A phenylalanine stood out at this site on a bacterial GAF sensor protein, its ring flanked by the acidic side chains of a helix. Beside it ran a largely hydrophobic strand and a loop carrying a proline. A series of nanobody variants was compared against this surface, each step editing the best design so far, called the template. None of these binders was made or assayed, and their structures and binding effects alike were predictions.

Target sequence: MTTTESISLEEMVLPLVENVLSKEISLDEKLFSICELLQDNVEHFDWVGFYKADPDVEDQLKLGPFVGEPTDHTTIPYGKGICGQVAVSHQTFVSQDVSEEENYISCSNHVQSEIVVPIMKDDRFVAQIDIDSNTKNSISKEKKELLEKICTLLSNEF

Starting nanobody: EVQLVESGGGLVQPGGSLTLSCAASGFIFEYYAMAWYRQAPGKKRELVAGIAPFNRTDYMDSVKGRFTISRDNAKNSVYLQMNSLRAEDTAVYYCAREKGKSLRVSEVDHWGQGTLVTVSS

Computed backbone of the complex, before any changes:
Amino acid sequence: MTTTESISLEEMVLPLVENVLSKEISLDEKLFSICELLQDNVEHFDWVGFYKADPDVEDQLKLGPFVGEPTDHTTIPYGKGICGQVAVSHQTFVSQDVSEEENYISCSNHVQSEIVVPIMKDDRFVAQIDIDSNTKNSISKEKKELLEKICTLLSNEF
Amino acid sequence: EVQLVESGGGLVQPGGSLTLSCAASGFIFEYYAMAWYRQAPGKKRELVAGIAPFNRTDYMDSVKGRFTISRDNAKNSVYLQMNSLRAEDTAVYYCAREKGKSLRVSEVDHWGQGTLVTVSS
Repeated sequence: MTTTESISLEEMVLPLVENVLSKEISLDEKLFSICELLQDNVEHFDWVGFYKADPDVEDQLKLGPFVGEPTDHTTIPYGKGICGQVAVSHQTFVSQDVSEEENYISCSNHVQSEIVVPIMKDDRFVAQIDIDSNTKNSISKEKKELLEKICTLLSNEF
Repeated sequence: EVQLVESGGGLVQPGGSLTLSCAASGFIFEYYAMAWYRQAPGKKRELVAGIAPFNRTDYMDSVKGRFTISRDNAKNSVYLQMNSLRAEDTAVYYCAREKGKSLRVSEVDHWGQGTLVTVSS
């Protein structure tokens, strides 16, 4: 059987992530570099950013490194919006059409779909990755699985 | 509210030096790319130098080796050290905040008011 296999998204991206994590640079520089490589290499990842559990305020997210349009959501209380919901549920949340979400905090009128993946260290929520897309229905299972693997690798950095 | 306030412009002779400063407020400064643009009379505004998070820099060809962009995240400030100035460097210089990764996809979302640099003998 001829193989017409193309390289999977994971095969393309995960080695790049592992290379970033191997460097002797700060956590924030690692997070920023991961934002860059995701936006550059994954179609429809239009805004890529991290929110961290705020070290100074209980039950609050604080904006970390990101790429894409500026945002005014520099802090987000737990339970508010998709990001705040994931901080409480500790479960990945995918919206293929954000207009259908009751608990959505509007970041930009261009955003159509979103995925948020928590980063857990020893069963403790420490951060999350937030990906916004300007294209509805753009968050494939392959993209979700990739992000979940990345967040598992990132847990070792916190 | 986002504010970018430039200072340090003035009159200088060819071969001279100036340091431009831009004080930023109203956003998490260290996570944004910043840039200096300039506009000479009758010309389009052009990128002079950009600085991304973690001090990654880029320069237009005509200023490489003469100008240095830098940032001080503790002071929420970006600087342009301009050395070996030439008459062609005469322009209004603008501090800018970039939307994305300024060094590859440059798109400004906020401008300062500008500071005039005149290089004349």

Residues are numbered sequentially along each chain, not by an antibody scheme. In the starting model, the binder's CDR2 loop covered that phenylalanine, target Phe32. CDR1 lay along the strand, and CDR3 reached both Pro70 and Asp40 of the target.

## Step 1: Tyr31 and Phe54

Two binder edits came together, Tyr31 to Arg and Phe54 to Leu. Tyr31 had rested on the target's Gly64, Pro65 and Phe66, and Phe54 on its Asp28, Glu29 and Phe32. The variant was a poorer predicted binder, and the template stayed unchanged. It could not be placed reliably on the target. Losing aromatic surface may have been the cause, but the edits' effects could not be separated.

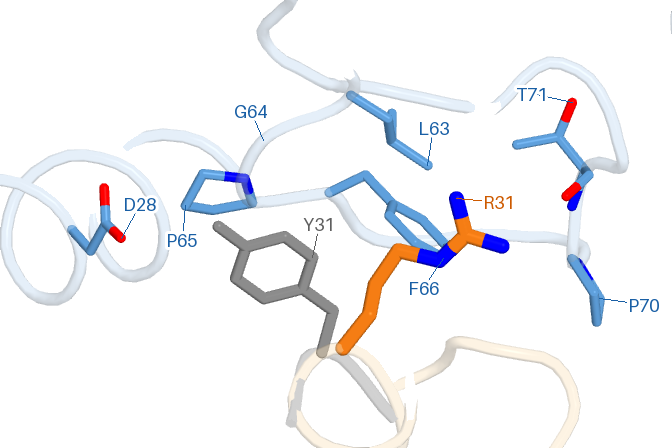
Tyr31 to Arg laid onto the template's pose, with the old side chain gray, the new one orange, and target residues including Gly64, Pro65 and Phe66 blue. The close-ups each come from a single predicted structure, whose polar contacts are dashed; only those that persist from model to model count as bonds in the text.

## Step 2: Lys99

In CDR3, Lys99 to Val replaced a side chain that leaned on target Pro70. The modelled interaction got stronger, and this variant became the template. Valine kept the proline contact, although binder Arg56 lost a hydrogen bond to target Ser33 and binder Arg104 a salt bridge to target Asp40. A compact, nonpolar residue perhaps suited this spot better than a flexible, charged one.

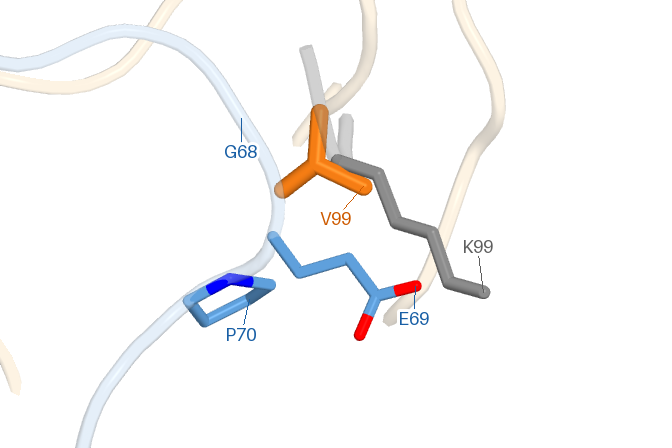
Lys99 to Val beside target Gly68, Glu69 and Pro70.

## Step 3: Tyr32 and Ala33

The binder's CDR1 received Tyr32 to Ile and Ala33 to Tyr. The old tyrosine had touched target Phe66 and Pro70, while the alanine had no stable partner. The pair brought a predicted gain and was carried forward.

Ile32 preserved the existing contacts. Tyr33 met target Phe32 and hydrogen-bonded to target Glu36, and binder Val99 now reached target Glu69. A ring tipped with a hydroxyl plausibly suited neighbouring aromatic and acidic residues, though this step alone could not divide the credit.

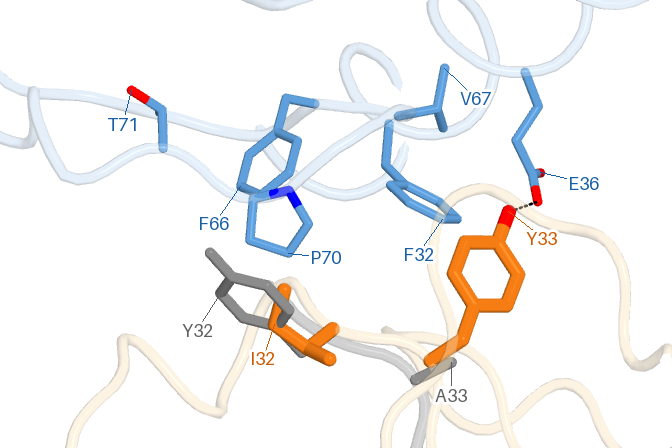
Tyr32 to Ile and Ala33 to Tyr, with target Phe32, Glu36, Phe66 and Pro70.

## Step 4: Pro53

Pro53 to Ile changed a CDR2 residue that sat against target Phe32. The modelled interface deteriorated sharply, and the edit was dropped. No dependable binding arrangement emerged. Both residues are nonpolar, so proline's compact shape or its restraint on the backbone probably mattered.

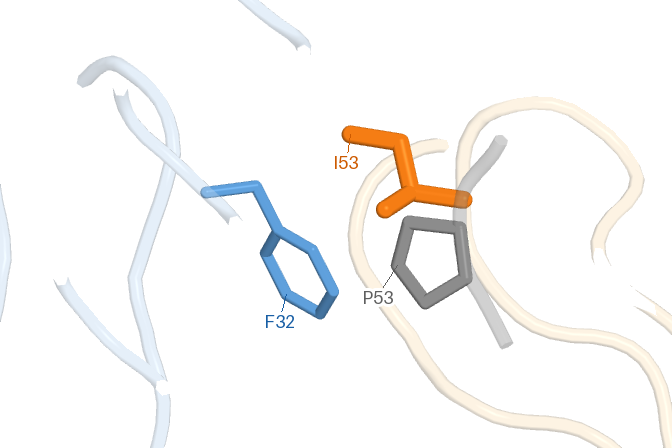
Pro53 to Ile next to target Phe32.

## Step 5: Asp109

Asp109 to Leu altered a CDR3 residue that only grazed target Pro70. Predicted binding was essentially unchanged, so the template kept its aspartate. Leucine settled against the proline while binder Val99 lost touch with it, suggesting that one contact had simply replaced another.

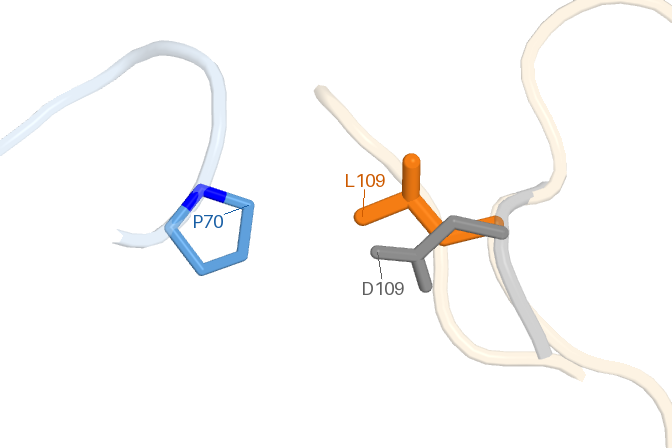
Asp109 to Leu near target Pro70.

## Step 6: Arg97 and Asp109

Here Arg97 to Phe accompanied Asp109 to Leu. The binder's arginine had lain against target Pro70, which the aspartate only brushed. Together the edits were expected to reduce affinity, and neither was kept. Both new residues contacted Pro70, while binder Val99 traded it for target Gly68. Since the leucine alone had been neutral, the likely cause was the phenylalanine, by itself or in combination.

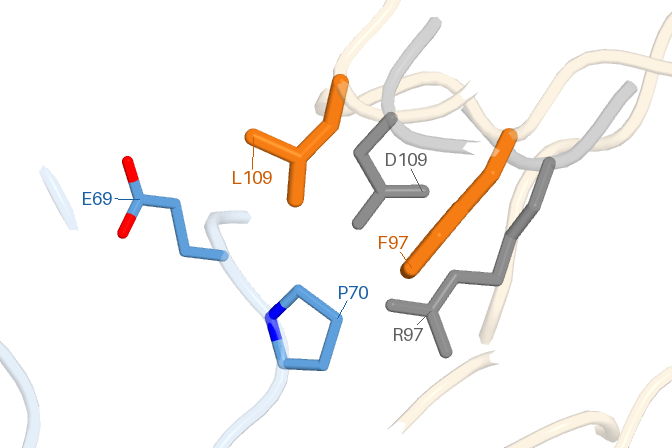
Arg97 to Phe and Asp109 to Leu, with target Glu69 and Pro70.

## Step 7: Phe54

Phe54 to Lys swapped the binder ring lying across target Asp28, Glu29 and Phe32 for a positive charge. A large predicted loss followed, and the template stood. The model gave no trustworthy placement. Lysine might seem a natural partner for those acids, but this spot apparently favored a broad, flat surface over an opposite charge.

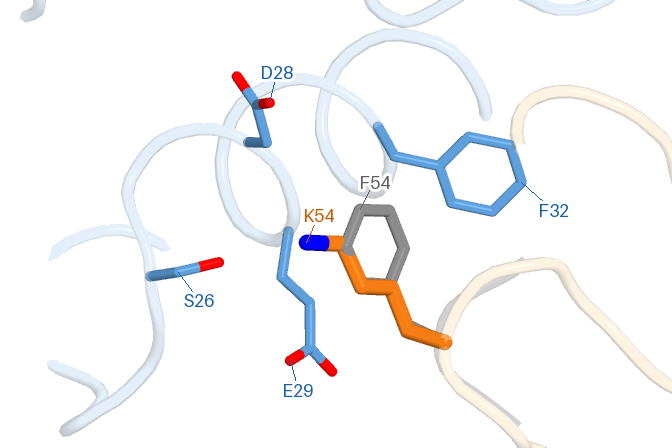
Phe54 to Lys laid onto the template's pose, with target Ser26, Asp28, Glu29 and Phe32.

## Step 8: Glu98

Glu98 to Met involved a CDR3 residue with no lasting target contact. The result was a better predicted binder, which became the template. Methionine made no steady contact either, and binder Val99 slipped off target Pro70, so the contacts did not explain the gain. Removing a negative charge may have helped against an acidic target.

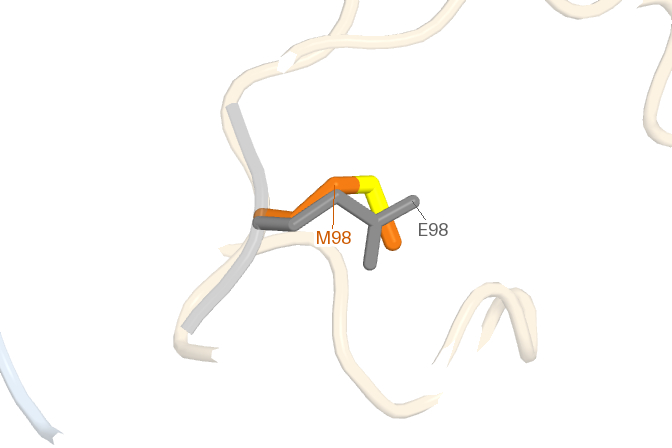
Glu98 to Met, with no target residue near enough to draw.

## Step 9: Phe54 and Lys101

This step combined Phe54 to His with Lys101 to Tyr. The binder's phenylalanine had covered target Asp28, Glu29 and Phe32, and its lysine had formed a salt bridge with target Asp40. The modelled interaction got much weaker, and both edits were set aside. The variant's position on the target was uncertain. A smaller, more polar ring, the removal of a charge pair, or both could have been responsible.

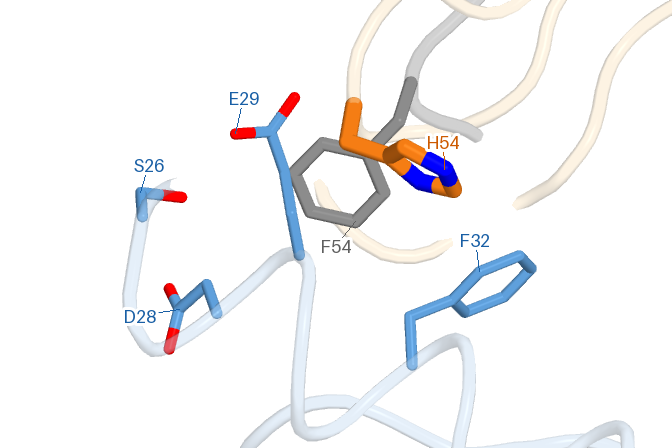
Phe54 to His among target Ser26, Asp28, Glu29 and Phe32.

## Step 10: Tyr33

Tyr33 to Thr shortened the binder side chain that touched target Phe32 and hydrogen-bonded to target Glu36. This was a predicted loss, so tyrosine stayed. Threonine found no stable partner, although binder Arg56 picked up contacts with target Glu29, Phe32 and Ser33. Like the original alanine, threonine was probably too short to reach the helix, which supported a role for Tyr33 in step 3.

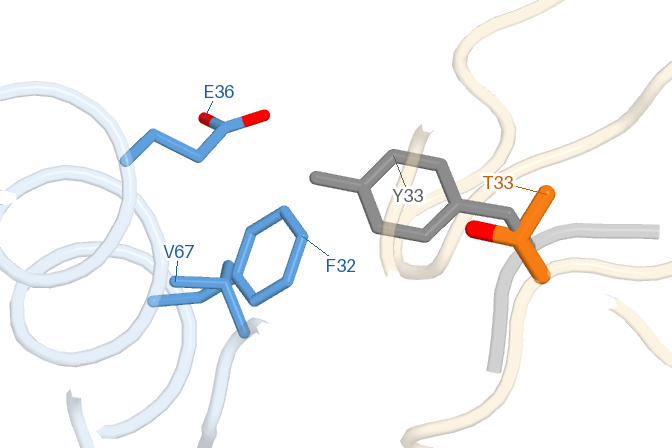
Tyr33 to Thr, with target Phe32, Glu36 and Val67.

## Step 11: Tyr31

Tyr31 to Phe took the hydroxyl off the binder ring resting on target Gly64, Pro65 and Phe66. Expected affinity stayed about level, and the template was retained. Phenylalanine touched the same residues, implying that the ring did the work and the hydroxyl added little.

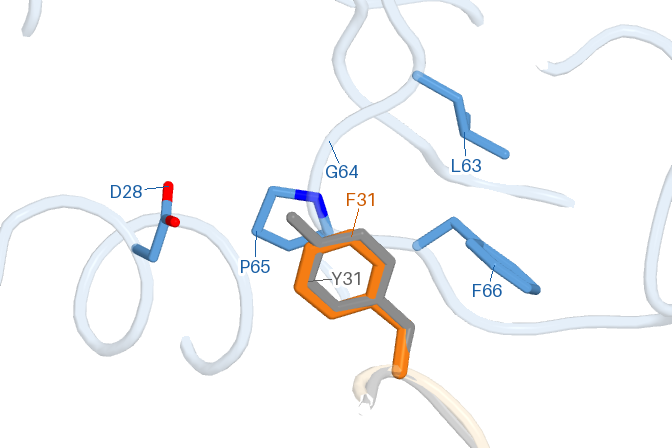
Tyr31 to Phe over target Gly64, Pro65 and Phe66.

## Step 12: Tyr31 and Phe54

Tyr31 to Trp came with Phe54 to Met. The old binder rings had met the target's strand at Gly64 through Phe66 and its helix at Asp28, Glu29 and Phe32, respectively. The variant was a far poorer predicted binder and was not kept.

Trp31 held target Pro65 and Phe66 but exchanged Gly64 for Asp28 and Phe32. Met54 touched target Glu29 and Phe32 but missed Asp28. Extra bulk at binder position 31 or the missing ring at 54 might have spoiled the fit.

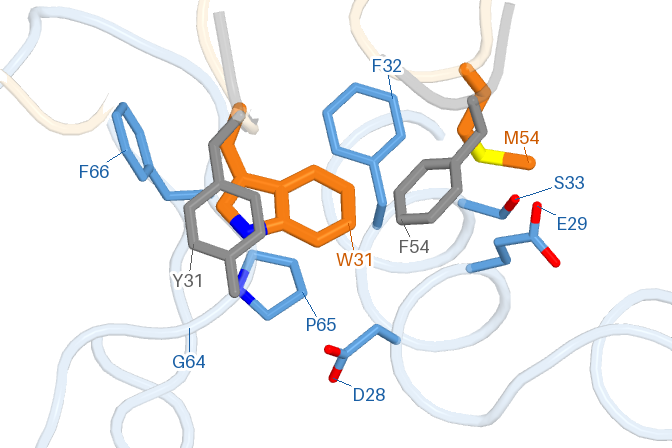
Tyr31 to Trp and Phe54 to Met, with target Asp28, Glu29, Phe32, Pro65 and Phe66.

## Step 13: Arg56

Arg56 to Tyr replaced the CDR2 residue that formed a salt bridge with target Glu36. The modelled interface deteriorated, and arginine remained. Tyrosine made no persistent target contact, while binder Ile28 gained one with target Leu63. The lost charge pairing was the likeliest explanation.

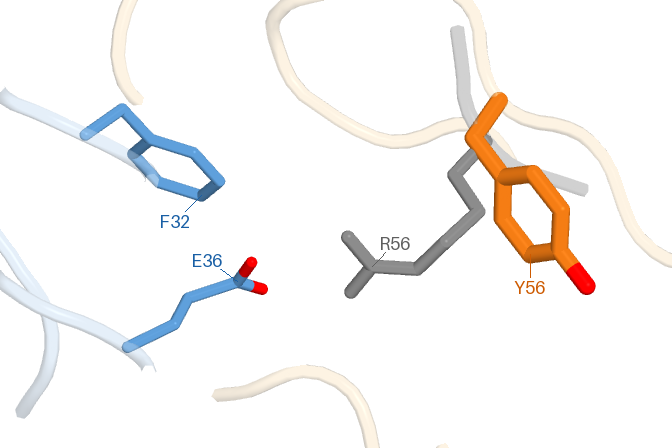
Arg56 to Tyr near target Phe32 and Glu36.

## Step 14: Phe54

Phe54 to Val put a branched side chain where the binder's ring had met target Asp28, Glu29 and Phe32. It was expected to reduce affinity greatly and was dropped. Valine still reached Glu29 and Phe32, but not Asp28. Being hydrophobic was apparently insufficient without the ring's size and flatness, consistent with every other replacement tried here.

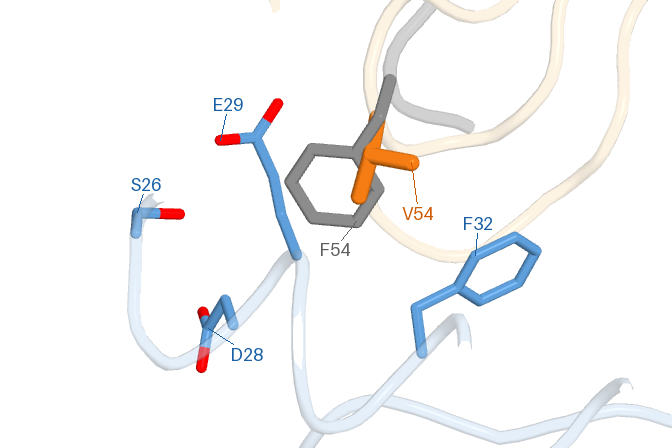
Phe54 to Val, with target Ser26, Asp28, Glu29 and Phe32.

## Step 15: Pro53

Pro53 to Trp introduced an aromatic residue where the binder's proline adjoined target Phe32. The predicted loss was large, leaving the template as it was. No reliable complex was obtained. As with isoleucine, the larger residue may have crowded the site or changed the turn of CDR2.

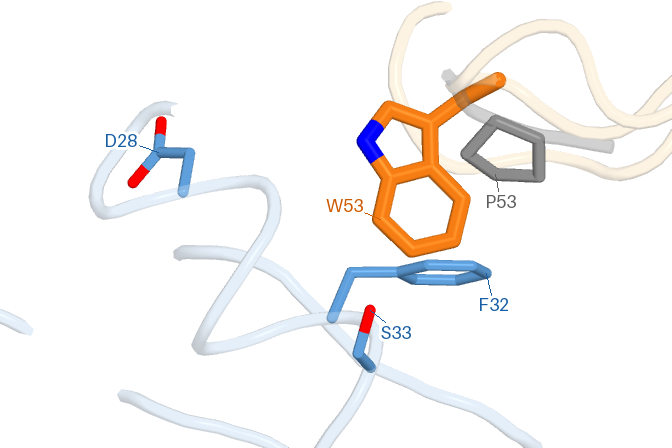
Pro53 to Trp laid onto the template's pose, with target Asp28, Phe32 and Ser33.

## What the predictions favored

The best design was the template from step 8, a far better predicted binder than the start, with a confidently modelled interface. It carried Tyr32 to Ile, Ala33 to Tyr, Glu98 to Met and Lys99 to Val.

Final nanobody: EVQLVESGGGLVQPGGSLTLSCAASGFIFEYIYMAWYRQAPGKKRELVAGIAPFNRTDYMDSVKGRFTISRDNAKNSVYLQMNSLRAEDTAVYYCARMVGKSLRVSEVDHWGQGTLVTVSS

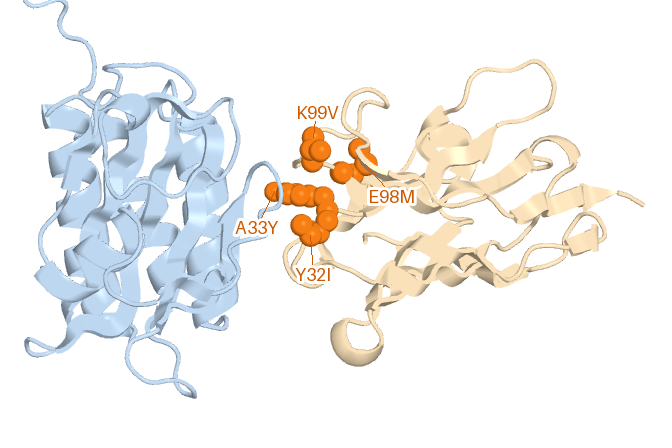
The whole final complex, with the target pale blue, the binder pale orange and the side chains that differ from the start as orange spheres.

The predictions favored surrounding target Phe32 with rings from the binder: a compact proline at 53, a phenylalanine at 54, and a tyrosine at 33 that also reached target Glu36. Along the target's strand, binder position 31 accepted tyrosine or phenylalanine, and Ile32 spanned target Phe66 and Pro70.

Positive charges appeared to fit where they formed salt bridges, binder Arg56 with target Glu36 and binder Lys101 with target Asp40, though the lysine was never edited alone. In CDR3, the models preferred uncharged Met98 and Val99, despite their lack of steady final contacts, and Arg97 against target Pro70.

Adding hydrophobic bulk around that proline brought no predicted benefit. The changes the predictions argued against were shortening binder Tyr33, trading away the charge of Arg56 and, above all, replacing Pro53 or Phe54.